The starting design is a 123-residue nanobody against the toluene 1,2-dioxygenase system ferredoxin subunit from Chloroflexota. All structures and effects here are computed, not measured.

Target: MDIGDRPIVIFNIAGRLFAIGDVCTHDDGPLGDGELDGYNIVCPRHGAEFDVRSGKVMKMPAVVDVPAYPVRVTDGTIQIGIPKEQA

Starting design: QVQLVESGGGLAKPGGSLRLSCVATGTDLSLYSLGWYRQAPGKDRELVAEITRRGGINYADSVKGRFTISRDDAKNAVYLQMSDLKSEDTAVYYCNIHRLAARGPIRDAEDYWGQGTRVTVSS

Structure prediction before any mutation:
Amino acid sequence: MDIGDRPIVIFNIAGRLFAIGDVCTHDDGPLGDGELDGYNIVCPRHGAEFDVRSGKVMKMPAVVDVPAYPVRVTDGTIQIGIPKEQA
Amino acid sequence: QVQLVESGGGLAKPGGSLRLSCVATGTDLSLYSLGWYRQAPGKDRELVAEITRRGGINYADSVKGRFTISRDDAKNAVYLQMSDLKSEDTAVYYCNIHRLAARGPIRDAEDYWGQGTRVTVSS
Repeated sequence: MDIGDRPIVIFNIAGRLFAIGDVCTHDDGPLGDGELDGYNIVCPRHGAEFDVRSGKVMKMPAVVDVPAYPVRVTDGTIQIGIPKEQA
Repeated sequence: QVQLVESGGGLAKPGGSLRLSCVATGTDLSLYSLGWYRQAPGKDRELVAEITRRGGINYADSVKGRFTISRDDAKNAVYLQMSDLKSEDTAVYYCNIHRLAARGPIRDAEDYWGQGTRVTVSS
């Protein structure tokens, strides 16, 4: 999904929500279409892995982290913390 | 119906050992990532150890070298061998299994929890 022109994917794992950028830094493909292995999302094209809790790259061929965003639930509404953008 | 049944908790002295077991019914554990979590009084539940569907094994820093997670797919079970126990290991320990279940704007994991088994480490 796009939030403030940012492609973001949200995961709900083991009762917790995590939000990361939805663009694999190796091939620019949609990261959220991949498979989950533990807390690692596996990019479907070349198998790069990213920890959904932090956005850190965990497995080649990607070498650049994806952004991670804070997530909270308030009164049944999911809120994503987005840094203020400089114009 | 999926059920996870934990056992093996109890009272231990510092330096002692316990082995936790989690046996699943109603599903095949080989389809999931498996984990042990713990919750000490007044604290959030934390991941202690996991063994993923594809064979990745990860531990919290506080238990590395002391705890070992393993799985036995023939018995549909996951285990946590706890050695060199410390008072800070006192908590309720929970078994969790999860996998991605549905497509959508939120990628929800299908997950299940055991009832918890209490571990108390005291002198």

Numbering runs sequentially along each chain, without an antibody scheme. The binder's CDR3 lies along the target strand I10–I13, pairing backbone to backbone through R107 and A109. CDR1 and CDR2 meet target E35–G38, and the framework reaches target A14 and Y39. This design is the first reference.

## Trial 1: S33T, A102P

S33T with A102P renders the binder less potent in the prediction. Binder S33 hydrogen-bonds to the target G38 backbone, while A102 has no steady contact. The variant cannot be placed reliably, so the cause stays open.

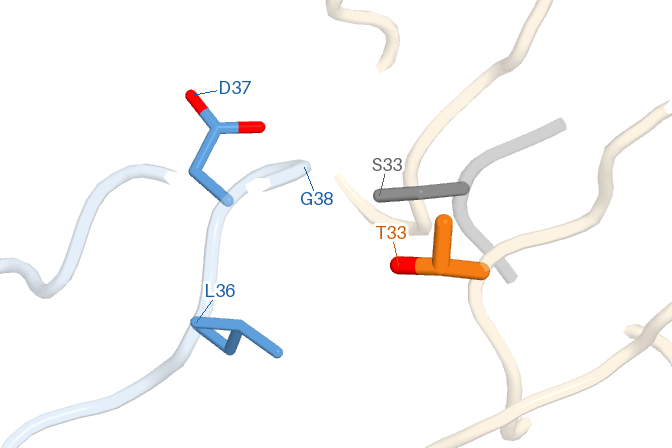
S33T near target L36, D37 and G38, with the old side chain gray, the new one orange and target residues blue. These views use one predicted model apiece and draw its polar contacts as dashes; the description keeps to bonds found in a majority of the models.

## Trial 2: L100V, R103Y

Think of L100V with R103Y as a predicted downgrade. Binder L100 rests against target E35 and L36, and R103 forms a salt bridge with target D33. Valine is shorter and tyrosine uncharged, which may explain why no dependable pose emerges.

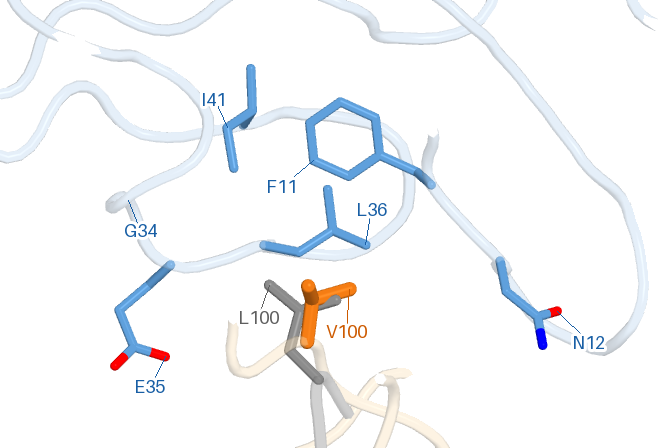
L100V near target F11, E35 and L36.

## Trial 3: R53S, D111L

R53S with D111L is worth a look, because it impairs modelled binding. Serine cannot keep binder R53's salt bridge to target E35, whereas D111 only grazes target A14 and G15. The lost charge pair is a plausible cause, though the variant's position is uncertain.

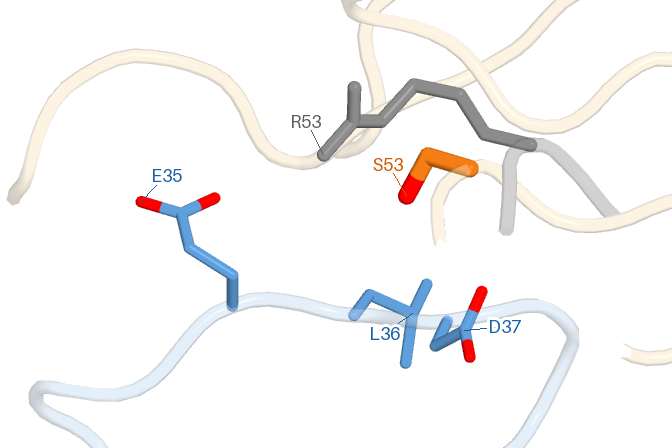
R53S near target E35, L36 and D37.

## Trial 4: R54L, P105V

Introduced into the binder, R54L and P105V compromise predicted affinity. Binder R54 lies against target D37, bonding to it through the backbone, and P105 brushes target M1 and I10. Leucine removes a positive charge near target K59, but also one beside acidic D37. No clear pose results.

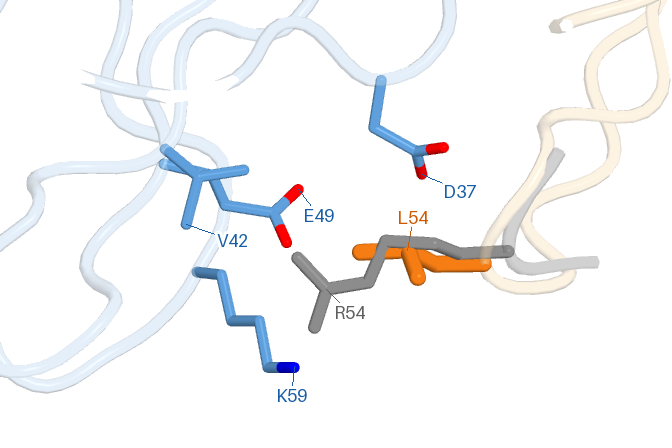
R54L near target D37, E49 and K59.

## Trial 5: N96R, H98N

Our calculations indicate that N96R with H98N disfavors complex formation. Binder N96 skims target A14, while H98 contacts target I13 and hydrogen-bonds to the G38 backbone. A bulky arginine may not fit here, but the unresolved pose cannot confirm that.

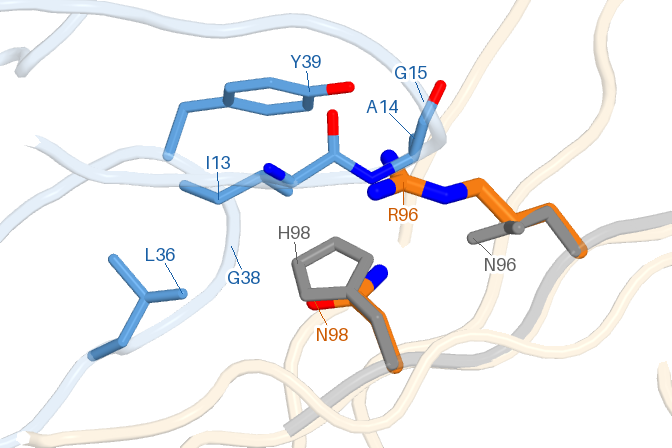
H98N and N96R, laid onto the earlier pose, near target I13, A14 and G38.

## Trial 6: L100V, R107N

L100V with R107N renders the binder less potent in the model, and its placement doubtful. Binder R107 pairs with the backbone of target I10 and N12, leans on F11 and bonds to the G32 backbone. Asparagine could keep the pairing but probably lacks the reach for the rest. Valine again shortens the contact with target L36.

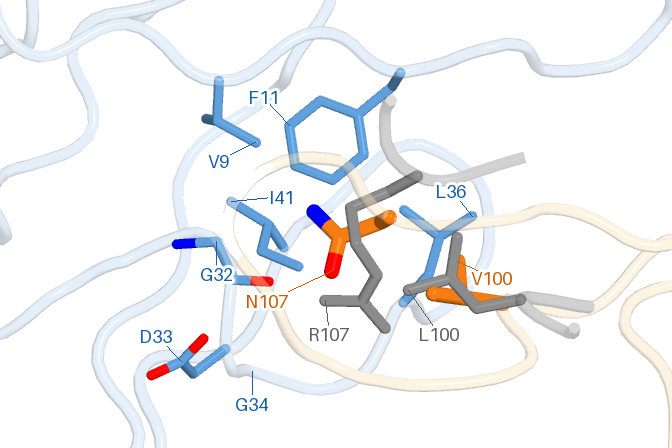
R107N and L100V, laid onto the earlier pose, near target F11, G32 and L36.

## Trial 7: P105L, I106Y

Think of P105L with I106Y as a computed downgrade. Binder I106 sits against target I10, which P105 touches lightly. Two larger side chains may crowd this patch, and the loop loses proline's rigidity. The model finds no convincing arrangement.

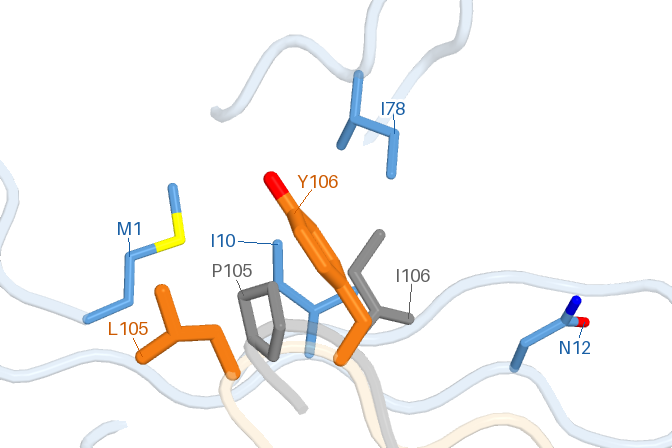
I106Y and P105L near target M1, I10 and I78.

## Trial 8: E50I, R103I

E50I with R103I deserves a look, because it weakens predicted binding. Binder E50 has only marginal contact with target G38 and Y39. Isoleucine at 103 cannot form the salt bridge to target D33, a possible reason the complex is poorly defined.

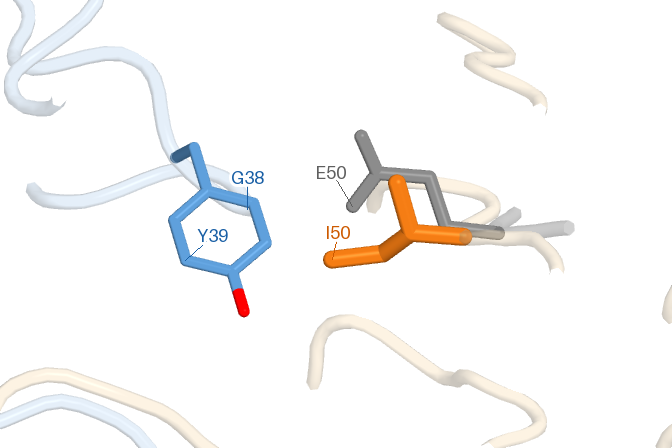
E50I near target G38 and Y39.

## Trial 9: L34A, P105G

Once introduced, L34A and P105G lower the expected affinity and leave the pose unsettled. Binder L34 makes no steady target contact and P105 very little, so contacts do not explain this. Alanine may loosen the nanobody's core, or glycine its loop.

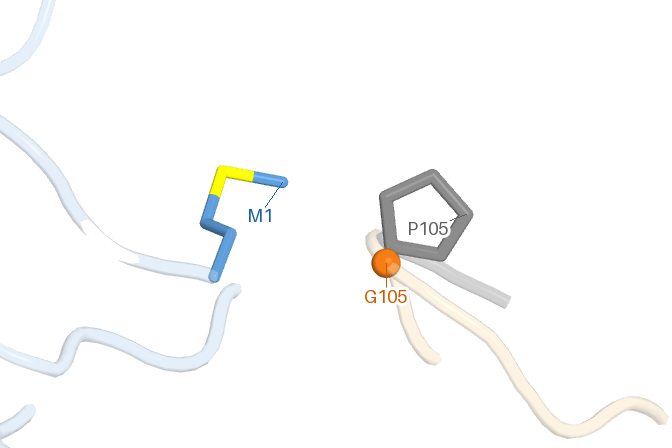
P105G near target M1.

## Trial 10: A101V, A109L

Our calculations indicate that A101V with A109L strongly favors complex formation. Binder position 101 has no steady contact before or after. L109 keeps alanine's backbone pairing with target N12 and offers I13 more hydrophobic surface, the likelier cause, though neither change is tested alone.

The pose also shifts. Binder S33 trades its hydrogen bond to target G38 for one to E35, and R53's backbone now bonds to E35 too. Binder Y37 and T52 lose their bonds to target Y39 and D37, respectively, and binder E50 approaches the like-charged D37. Both changes enter the reference.

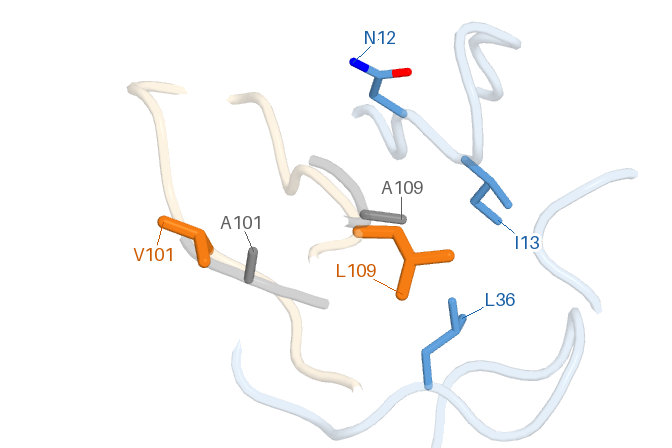
A109L and A101V near target N12, I13 and L36.

## Trial 11: N58S, L109V

N58S with L109V renders the binder much less potent in the prediction. Binder N58 only grazes target D37, whereas L109 covers target I13. Valine's shorter reach may explain why the pose becomes unreliable.

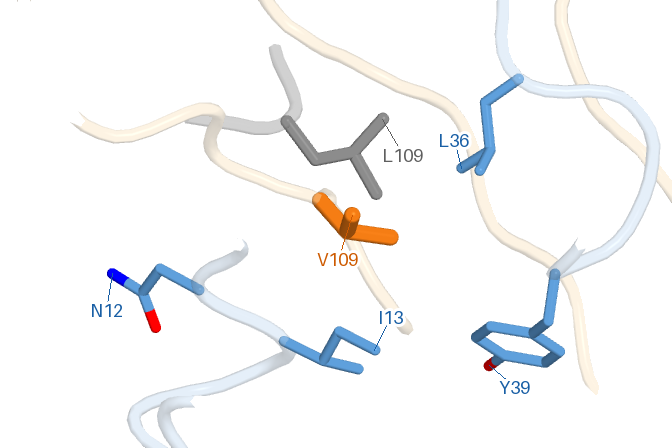
L109V near target N12, I13 and L36.

## Trial 12: L100V, L109M

Think of L100V with L109M as a large predicted downgrade. Binder L100 now nestles against target F11 and L36, and L109 against I13. Both replacements stay hydrophobic, yet no firm pose is found, suggesting that shape matters at one or both positions.

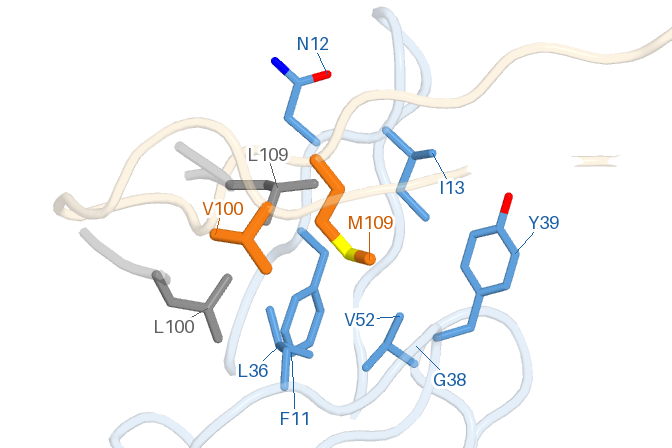
L109M and L100V near target F11, I13 and L36.

## Trial 13: T52Y, H98N

T52Y with H98N is worth a look, because it improves modelled binding. Binder T52 hardly reaches target E35, but tyrosine lies across E35 and D37 and hydrogen-bonds to D37. N98 gives up histidine's bond to the target L36 backbone and keeps only faint contact. The added aromatic surface probably outweighs that loss. Both changes join the reference.

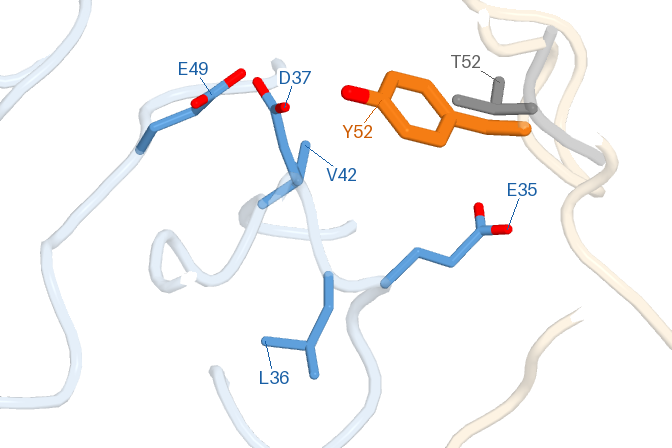
T52Y near target E35, D37 and V42.

## Trial 14: Y52K, R54T

Introduced together, Y52K and R54T severely compromise computed affinity. Binder R54 now hydrogen-bonds to the target D33 backbone, probably beyond threonine's reach. Lysine complements the charge of target E35 and D37 but lacks tyrosine's flat ring. The variant has no trustworthy placement.

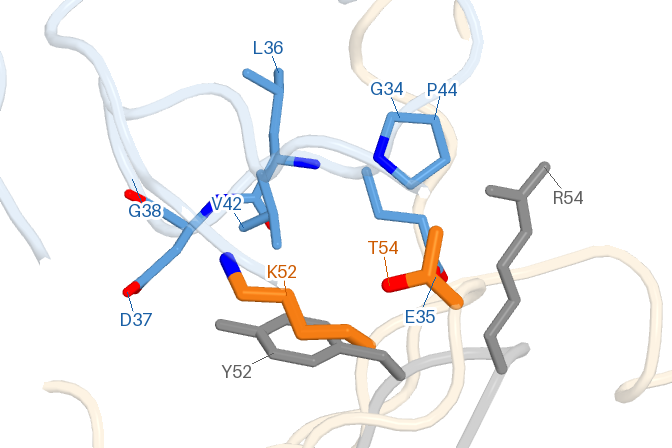
Y52K and R54T, laid onto the earlier pose, near target E35, D37 and P44.

## Trial 15: E50D, R107L

Our calculations indicate that E50D with R107L strongly disfavors complex formation, leaving the pose undetermined. Aspartate retains the negative charge that binder E50 holds near target D37. Leucine can supply neither R107's bond to the target G32 backbone nor the salt bridge it now makes with D33, likely the greater cost.

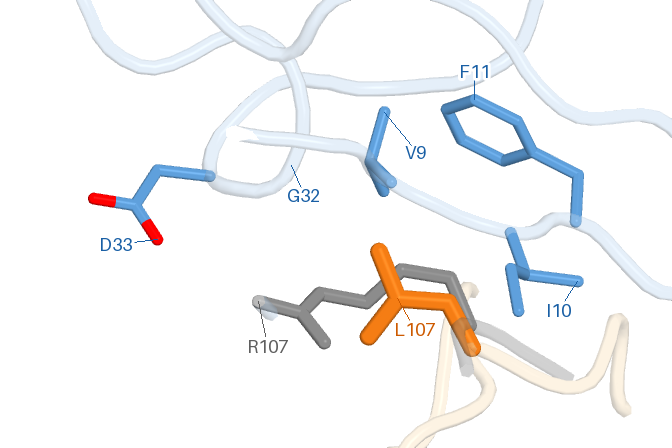
R107L near target F11, G32 and D33.

## Trial 16: S33G, L109I

S33G with L109I renders the binder far less potent in the model. Glycine removes the hydroxyl that bonds to target E35, and isoleucine branches closer to the backbone beside target N12 and I13. Either could account for the ill-defined complex.

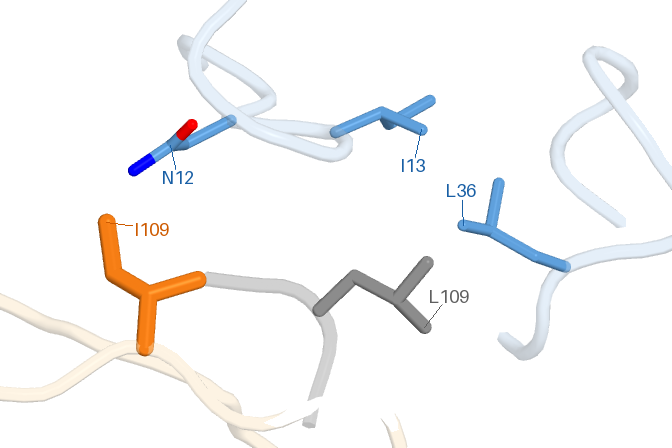
L109I, laid onto the earlier pose, near target N12, I13 and L36.

## Trial 17: S33T, Y52T

Think of S33T with Y52T as a steep computed downgrade. Binder T33 keeps the hydrogen bond to target E35. T52 still touches E35 but loses tyrosine's contact and bond with target D37, and binder R54 lets go of the target D33 backbone. These losses point to the missing ring.

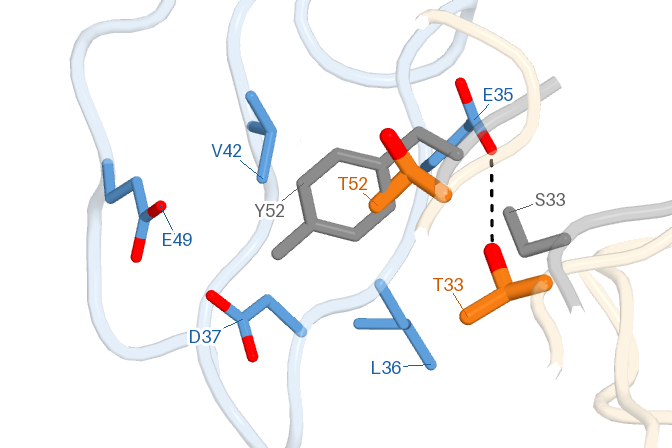
Y52T and S33T near target E35, D37 and V42.

## Trial 18: S33G, N58R

S33G with N58R merits a look, because it sharply impairs predicted binding. Binder S33 and N58 hydrogen-bond to target E35 and D37, respectively. Glycine cannot keep the first bond, and arginine may be too long for the second despite its complementary charge. No pose is well supported.

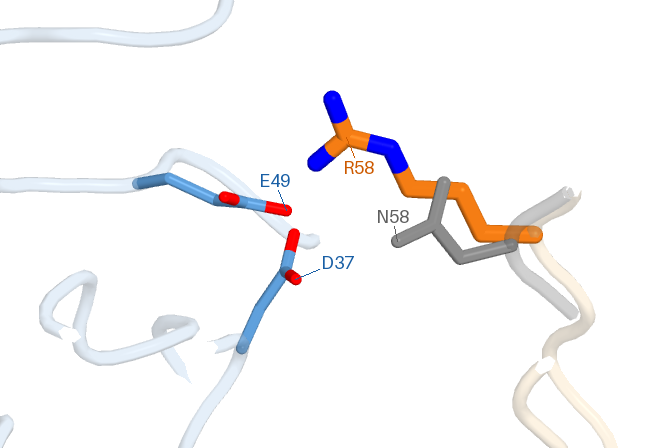
N58R, laid onto the earlier pose, near target D37 and E49.

## Trial 19: S33T, I106V

Introduced into the binder, S33T and I106V improve predicted affinity. T33 preserves the bond to target E35, and V106 stays against target I10 but no longer reaches I78. Binder E50 settles against target D37 as Y52 loses its contact and bond there. The contacts do not readily explain the gain. Both changes are kept, and their success suggests that Y52T caused the drop in trial 17.

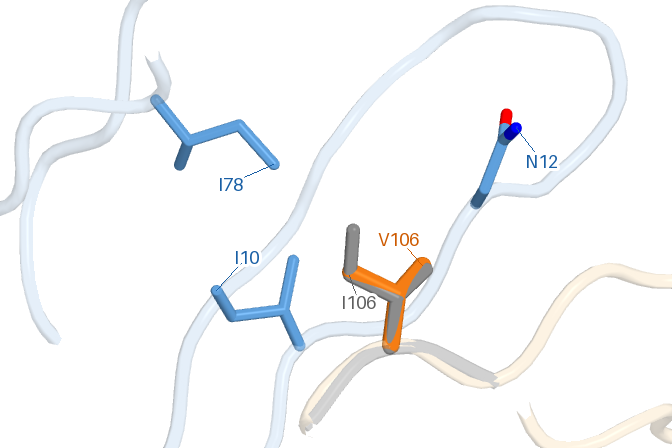
I106V near target I10, N12 and I78.

## What the target wants

The best design carries S33T, T52Y, H98N, A101V, I106V and A109L. It is predicted to bind far better than the start, with a confidently modelled interface.

Final design: QVQLVESGGGLAKPGGSLRLSCVATGTDLSLYTLGWYRQAPGKDRELVAEIYRRGGINYADSVKGRFTISRDDAKNAVYLQMSDLKSEDTAVYYCNINRLVARGPVRDLEDYWGQGTRVTVSS

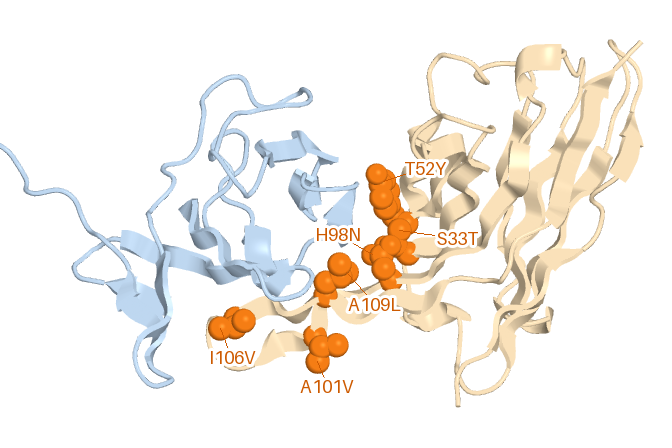
The final complex, with the target pale blue, the binder pale orange and side chains that differ from the start as orange spheres.

The predictions favor a CDR3 that pairs with the backbone of target I10 and N12 through binder P105, R107 and L109, with D108 also bonding to N12. Hydrophobic side chains flank this pairing: binder L100 against target F11 and L36, V106 against I10, and L109 against I13. Arginine at binder 107 spans target F11, G32 and D33.

Along the acidic stretch of target D33–D37, they favor a small hydroxyl at binder 33 for target E35 and tyrosine at 52 against target E35 and V42. Binder R53 holds E35, R54 reaches target D33 and P44, and N58 bonds to target D37.

Every trial paired two changes, so single-position lessons remain inferences. The predictions argue against shortening binder L100, swapping L109 even for similar hydrophobics, putting glycine at 33, losing the ring at 52, or removing the arginines that face the target's acidic residues.